Designing a minibinder against 1,4-dihydroxy-2-naphthoyl-CoA hydrolase

The target was 1,4-dihydroxy-2-naphthoyl-CoA hydrolase from Planctomycetota, possibly a single domain of the protein. Its site combined a helical patch rich in aromatic residues, strands with exposed valines, and the surrounding loops.

Target sequence: MSEPTGNAPFKTQRLVEFHDTDMAGIMHFASFFHYMESAEHEMIRSLGFSVHTEHEGQKLSFPRVSVSCDFHSPARSEDILDIAIRVTKIGTSSVSYDFRFTCEGREVATGAITAVCCSVTPGEPIAAVPLPSDIVEKLKTYAA

Starting binder, 63 residues: SDEFSVEELQEMLAKKGEQYAEMKDYLEGSPNYNAPKARALEMFKGWYEELKELVESQVAANS

The two are predicted to dock like this:
């Protein structure tokens, strides 16, 4: 018997906007980071929370300690990018995602983000804190 | 106890600073620098500053 695979990724789509391209209509590499951020926020909302939500009276933030993107082929204005996100690691205070961008099945780019869960208390330095257990359970929905 | 050491975070911050500097040089040197590119640079600057705040907090806690 084969072991079960990981859960299905979060999937969304985004039209490559003209404003995100260079003069030749090719998506500028910096735009992929913007699309990654937007797609991450969509996934988090689909799980029932947001990067701006207080959790049980505690304001949280998620500083990104690592962000990368590898570019494999160009995307052009008016292309529709299929974006898949998997949760690749859930640490005590951190979460890591990978991103896969495709256009009609062609691999365009792959990305990765690691963020750290931090408490935000007015007048105090931010501090890394454990991910709340209900957030951990929600993130498992898209665990690889 | 801490998932990332102060040294690991400092290394990540240095790497992110290099990414920002390289992106800034490339985008500001391009022939069609415009408002969307300026917005992308502000996004990367914000990401760098957010990580810097975390690193500075952890350094202070360990001193």
């Amino acid at each position: 018997m084969s072991e079960p695979t990981g859960n299905a990724p979060f999937k969304t789509q985004r039209l490559v906007e003209f404003h995100d391209t260079d003069m030749a209509g090719i998506m500028h590499f910096a735009s992929f980071f913007h699309y990654m951020e937007s797609a991450e926020h969509e996934m988090i909302r689909s799980l029932g929370f947001s990067v701006h939500t207080e959790h049980e009276g505690q304001k949280l933030s998620f500083p990104r300690v690592s962000v990368s993107c590898d570019f494999h082929s160009p995307a052009r204005s008016e292309d529709i990018l299929d974006i898949a996100i998997r949760v690749t690691k859930i640490g005590t205070s951190s979460v890591s995602y990978d991103f896969r961008f495709t256009c009609e099945g062609r691999e365009v780019a792959t990305g990765a983000i690691t963020a750290v869960c931090c408490s935000v208390t007015p007048g105090e330095p931010i501090a890394a804190v454990p991910l709340p257990s209900d957030i951990v359970e929600k993130l498992k929905t898209y665990a690889a | 106890s801490d998932e990332f050491s102060v040294e690991e975070l400092q290394e990540m911050l240095a790497k992110k600073g290099e990414q920002y500097a390289e992106m800034k040089d490339y985008l500001e040197g391009s022939p069609n620098y415009n408002a969307p590119k300026a917005r992308a640079l502000e996004m990367f600057k914000g990401w760098y500053e957010e990580l810097k705040e975390l690193v500075e907090s952890q350094v202070a806690a360990n001193s």

The binder laid two helices across the site, while its N-terminal tail reached the target's G91 to S94 turn. All structures and binding changes here came from computational prediction, with nothing measured. Each candidate was compared with the reference, the best design up to that point.

The first candidate, A40->I, was far superior by the score. On the binder's second helix, alanine had only grazed target A30, whereas isoleucine rested against it. The larger hydrophobic side chain probably filled space left open beside that small residue. This became the reference.

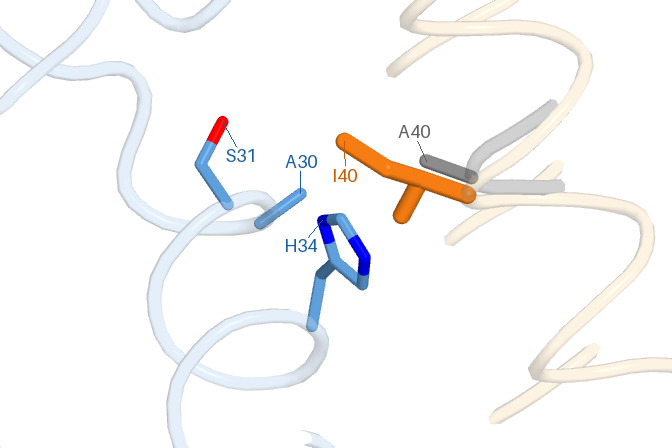
A40->I near target A30, S31 and H34, with the old side chain gray, the new one orange and target residues blue. Each close-up shows one of several predicted models, with close polar atoms joined by dashes; the description keeps to bonds found in a majority of the models.

E3->R + S57->K was expected to reduce affinity sharply. The tail's glutamate had hydrogen-bonded to the backbone of target T92, S93 and S94 and to the S94 side chain; arginine merely leaned on T92. Lysine, late in the second helix, touched target I126 without serine's backbone hydrogen bond. Arginine's inability to accept hydrogen bonds was a plausible cause, though the mutations were not separated.

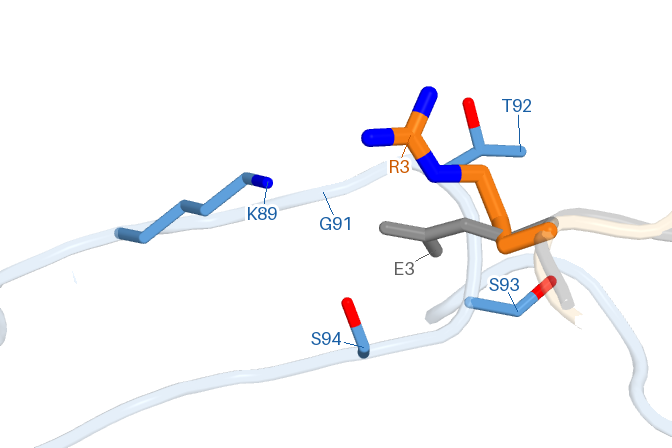
E3->R beside target K89 and G91 to S94.

The calculation strongly disfavored Y26->F + S57->L. In the first helix, phenylalanine kept tyrosine's contacts with target H28 and F29, while leucine exchanged serine's hydrogen bond for contact with target P125 and I126. Either the missing tyrosine hydroxyl or the added bulk at position 57 could have been responsible.

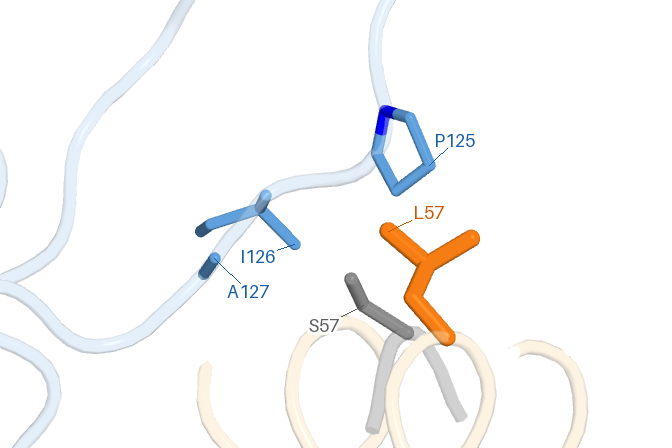
S57->L beside target P125, I126 and A127.

L51->F was inferior by the score. Both side chains met target V65 from the second helix, so the ring found no new partner, and binder F4 lost contact with target V116. The extra bulk may have disturbed the tail in this setting.

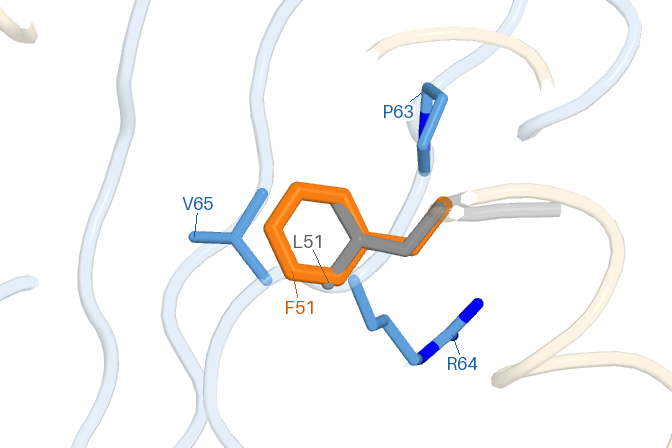
L51->F near target P63, R64 and V65.

With Q19->V, predicted affinity fell steeply. Glutamine had reached from the first helix to hydrogen-bond with the backbone of target V67, while the short, nonpolar valine made no lasting contact. Binder F4 also shifted from target S94 to T114. The loss suggested that this strand's backbone needed a polar partner.

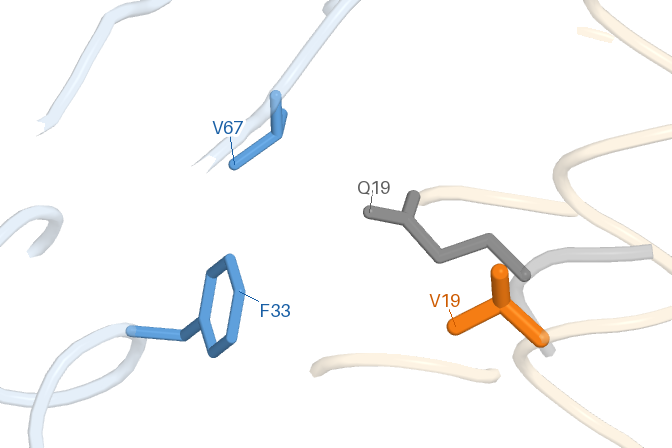
Q19->V near target F33 and V67.

L54->S was heavily disfavored by the calculation. Leucine in the second helix had nestled against target V116 and C118, but serine only skimmed P63, C118 and I126. A small polar group presumably left this hydrophobic patch poorly covered.

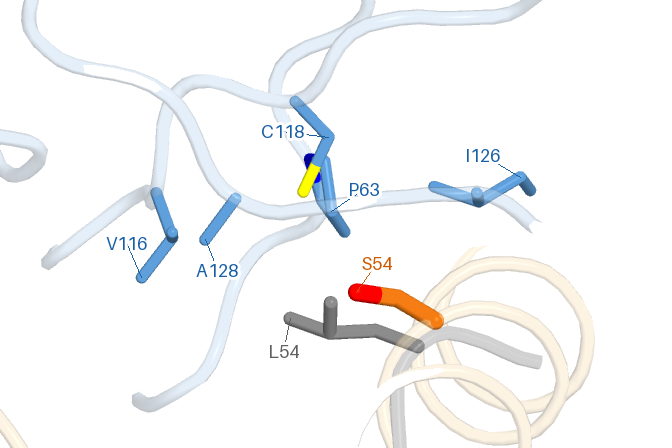
L54->S among target P63, V116, C118, I126 and A128.

F44->Y was expected to reduce affinity. The second-helix ring still met target F33, and contacts appeared elsewhere: binder F4 with target T114, binder L9 with V65, and a hydrogen bond from binder K16 to the R64 backbone. These gains did not explain the result, although burying a hydroxyl may have carried a cost.

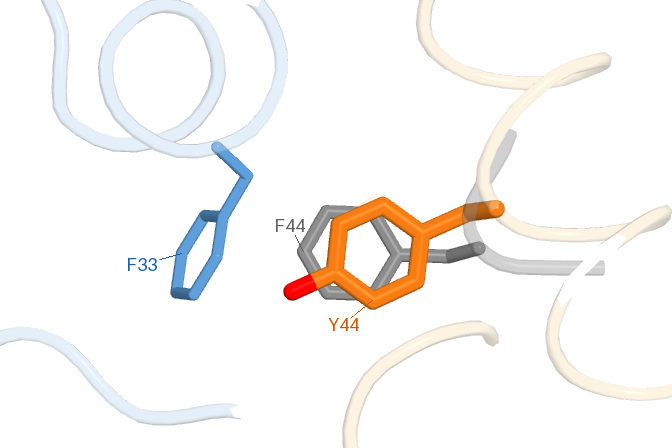
F44->Y next to target F33.

K37->R + F44->Y proved far inferior by the score. Early in the second helix, arginine traded lysine's contact with target H28 for a hydrogen bond to the T21 backbone, and tyrosine now lost its hold on target F33. Since F44->Y alone had cost less, arginine appeared to add to the penalty, at least in this pairing.

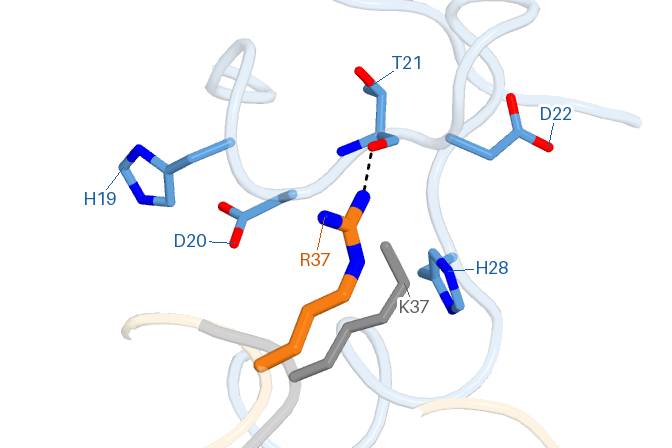
K37->R near target H19 to D22 and H28.

E3->D + K16->L was expected to enhance affinity. Aspartate retained glutamate's hydrogen bonds, added one to the side chain of target S93, and sat snugly against T92 and S94. In the first helix, leucine gave up lysine's contact with target V65 and only brushed R64 and V67. Binder F4 gained target T114, binder M23 gained F33, and binder N34 bonded to the H19 backbone. The shorter acid seemed to fit the turn better, but neither mutation was tested alone. Both joined I40 in the new reference.

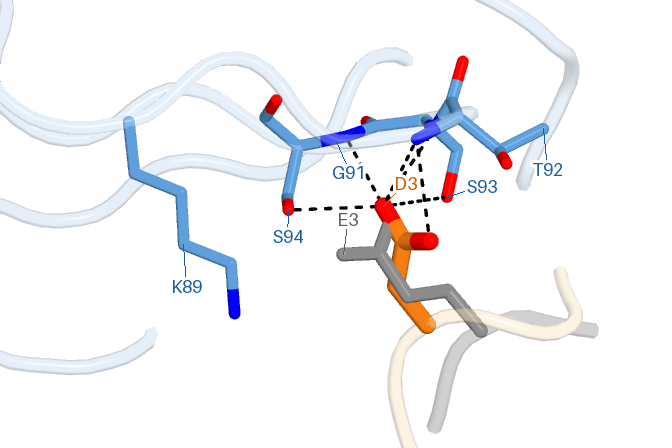
E3->D beside target K89 and G91 to S94.

The calculation disfavored S1->L + D3->N. Residue 1, previously only just in reach of target S93, now bonded to it through its backbone and touched target P130. Asparagine, however, lost aspartate's hydrogen bonds to the turn, and the binder's F4 and N34 lost their newly gained contacts. This again suggested a preference for a carboxylate at position 3, though leucine may have contributed.

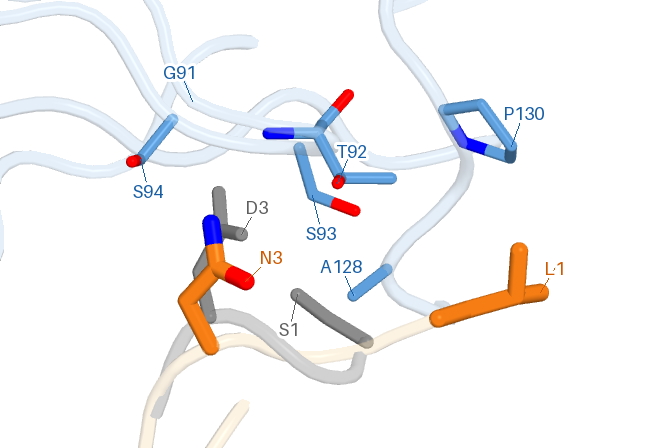
D3->N and S1->L near target G91 to S94, A128 and P130.

E22->Q + N34->G left the score essentially unchanged, and the reference stayed. Neither first-helix residue at position 22 engaged the target. Glycine in the connecting loop removed the hydrogen bond to target H19, binder L27 lost target H28, and binder N32 lost target M23. A new bond from binder K37 to H28 may have compensated.

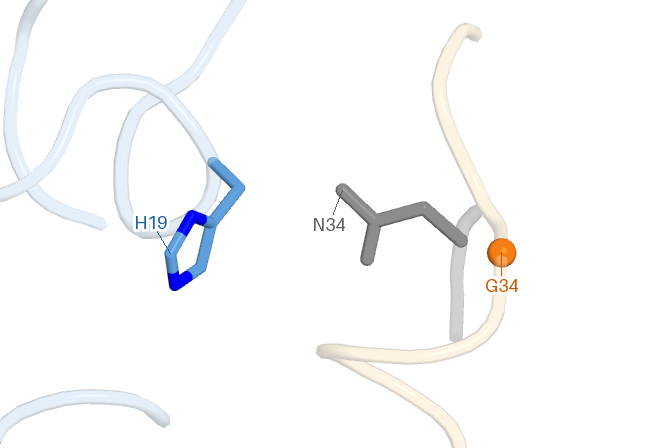
N34->G near target H19.

S57->A was neither favored nor disfavored. Alanine lacked the hydrogen bond to target I126 and lay only loosely against P125 and I126. That bond therefore looked dispensable, so the earlier losses involving position 57 more likely reflected larger side chains or the accompanying mutations.

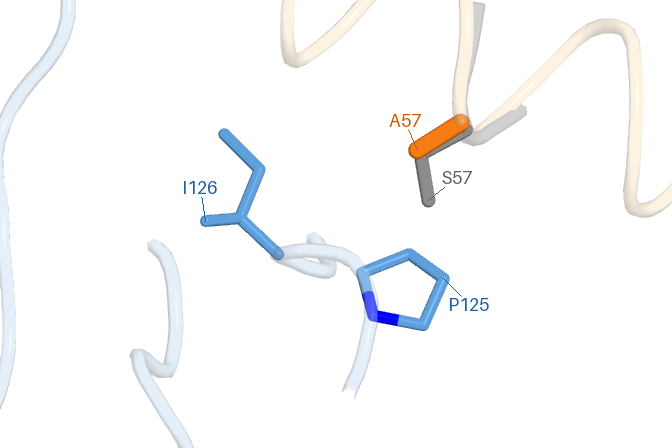
S57->A beside target P125 and I126.

No real change in affinity was predicted for E56->D. Neither acid, near the end of the second helix, made a persistent contact with the target, so shortening it probably mattered little.

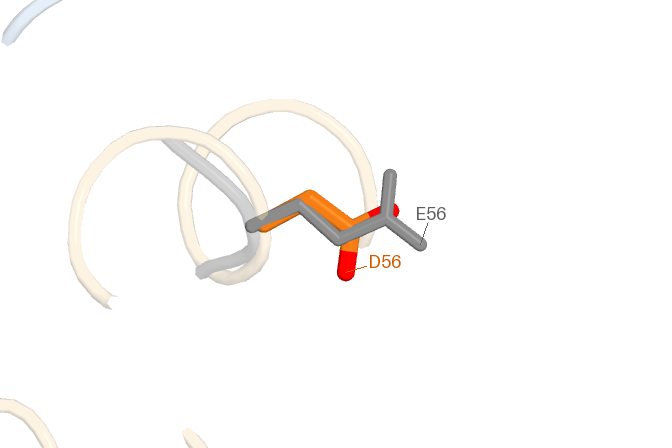
E56->D, with no target residue close enough to be drawn.

L51->F, repeated on the newer reference, scored about level with it. The ring again met target V65, while binder F4 lost V65 and S94. Phenylalanine had offered no gain in either background, and the contacts did not explain why its cost differed.

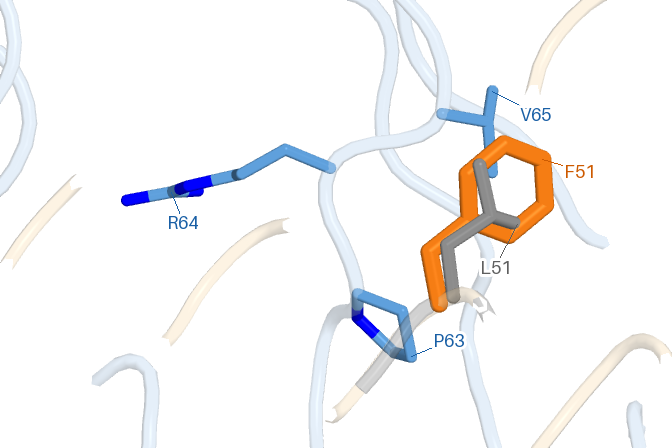
L51->F in the newer background, near target P63, R64 and V65.

The calculation was indifferent to P36->E. At the start of the second helix, glutamate preserved proline's contact with target H19 but brought a like charge close to D20. Any repulsion was apparently small or offset.

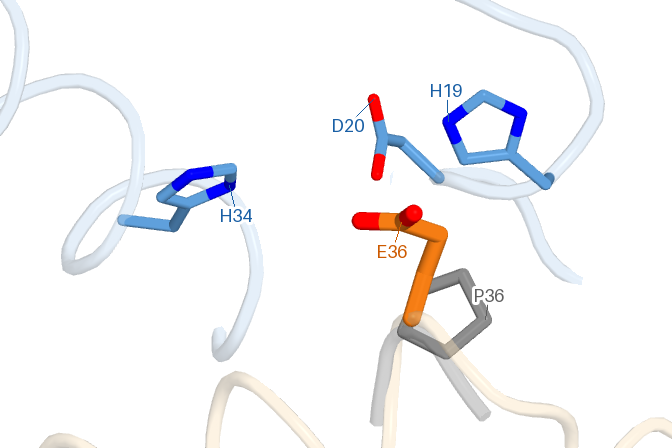
P36->E near target H19, D20 and H34.

D2->N + W47->M was expected to leave affinity much as it was. In the tail, asparagine lightly approached target S93 and A128, where aspartate had held no contact. Methionine in the second helix kept target R64 and V67 but lost tryptophan's F33 and E37 contacts. Binder M43 also lost target H34, and binder F4 lost V65. New contacts may have balanced this, as binder F44 reached V67 and the binder D3 backbone bonded to S93.

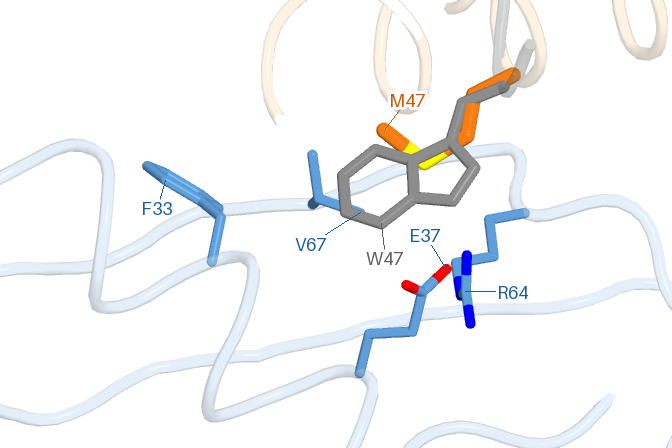
W47->M among target F33, E37, R64 and V67.

The best design overall carried E3->D + K16->L + A40->I. It was far superior to the start by the score, with a confidently predicted interface.

Final binder: SDDFSVEELQEMLAKLGEQYAEMKDYLEGSPNYNAPKARILEMFKGWYEELKELVESQVAANS

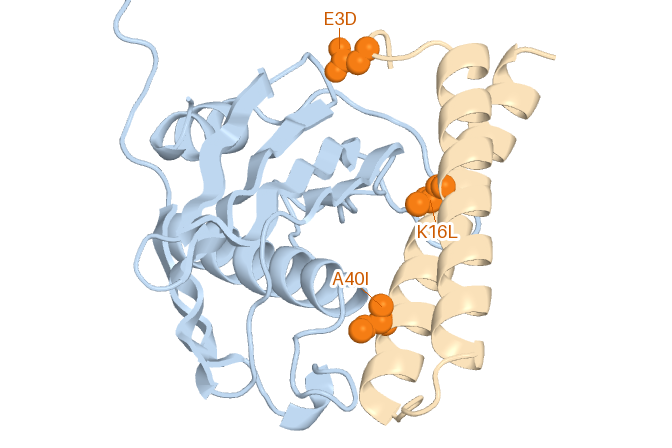
The final complex, with the target pale blue, the binder pale orange and side chains that differ from the start as orange spheres.

The predictions favored a hydrophobic face held by well-placed polar groups. The clearest preferences were binder I40 against target A30 and S31, binder L54 over target V116, C118 and I126, and binder Q19 bonding to the target V67 backbone. An acid at binder position 3 appeared to suit the target's G91 to S94 turn, with aspartate favored alongside L16. Phenylalanine was preferred to tyrosine at binder position 44, against target F33. Binder F4, M12, M23, Y26, L27, M43 and L51 supplied further packing, though most were never tested individually.

The calculations argued against a small polar residue at binder position 54, valine at 19 and extra bulk at 51. Arginine or asparagine at 3, phenylalanine at 26, arginine at 37 and large residues at 57 also warranted caution, although each was seen only in a pair. Binder positions 2, 22, 34, 36, 47 and 56 tolerated the substitutions tried, as did 57 when kept small, but none of these brought a predicted gain.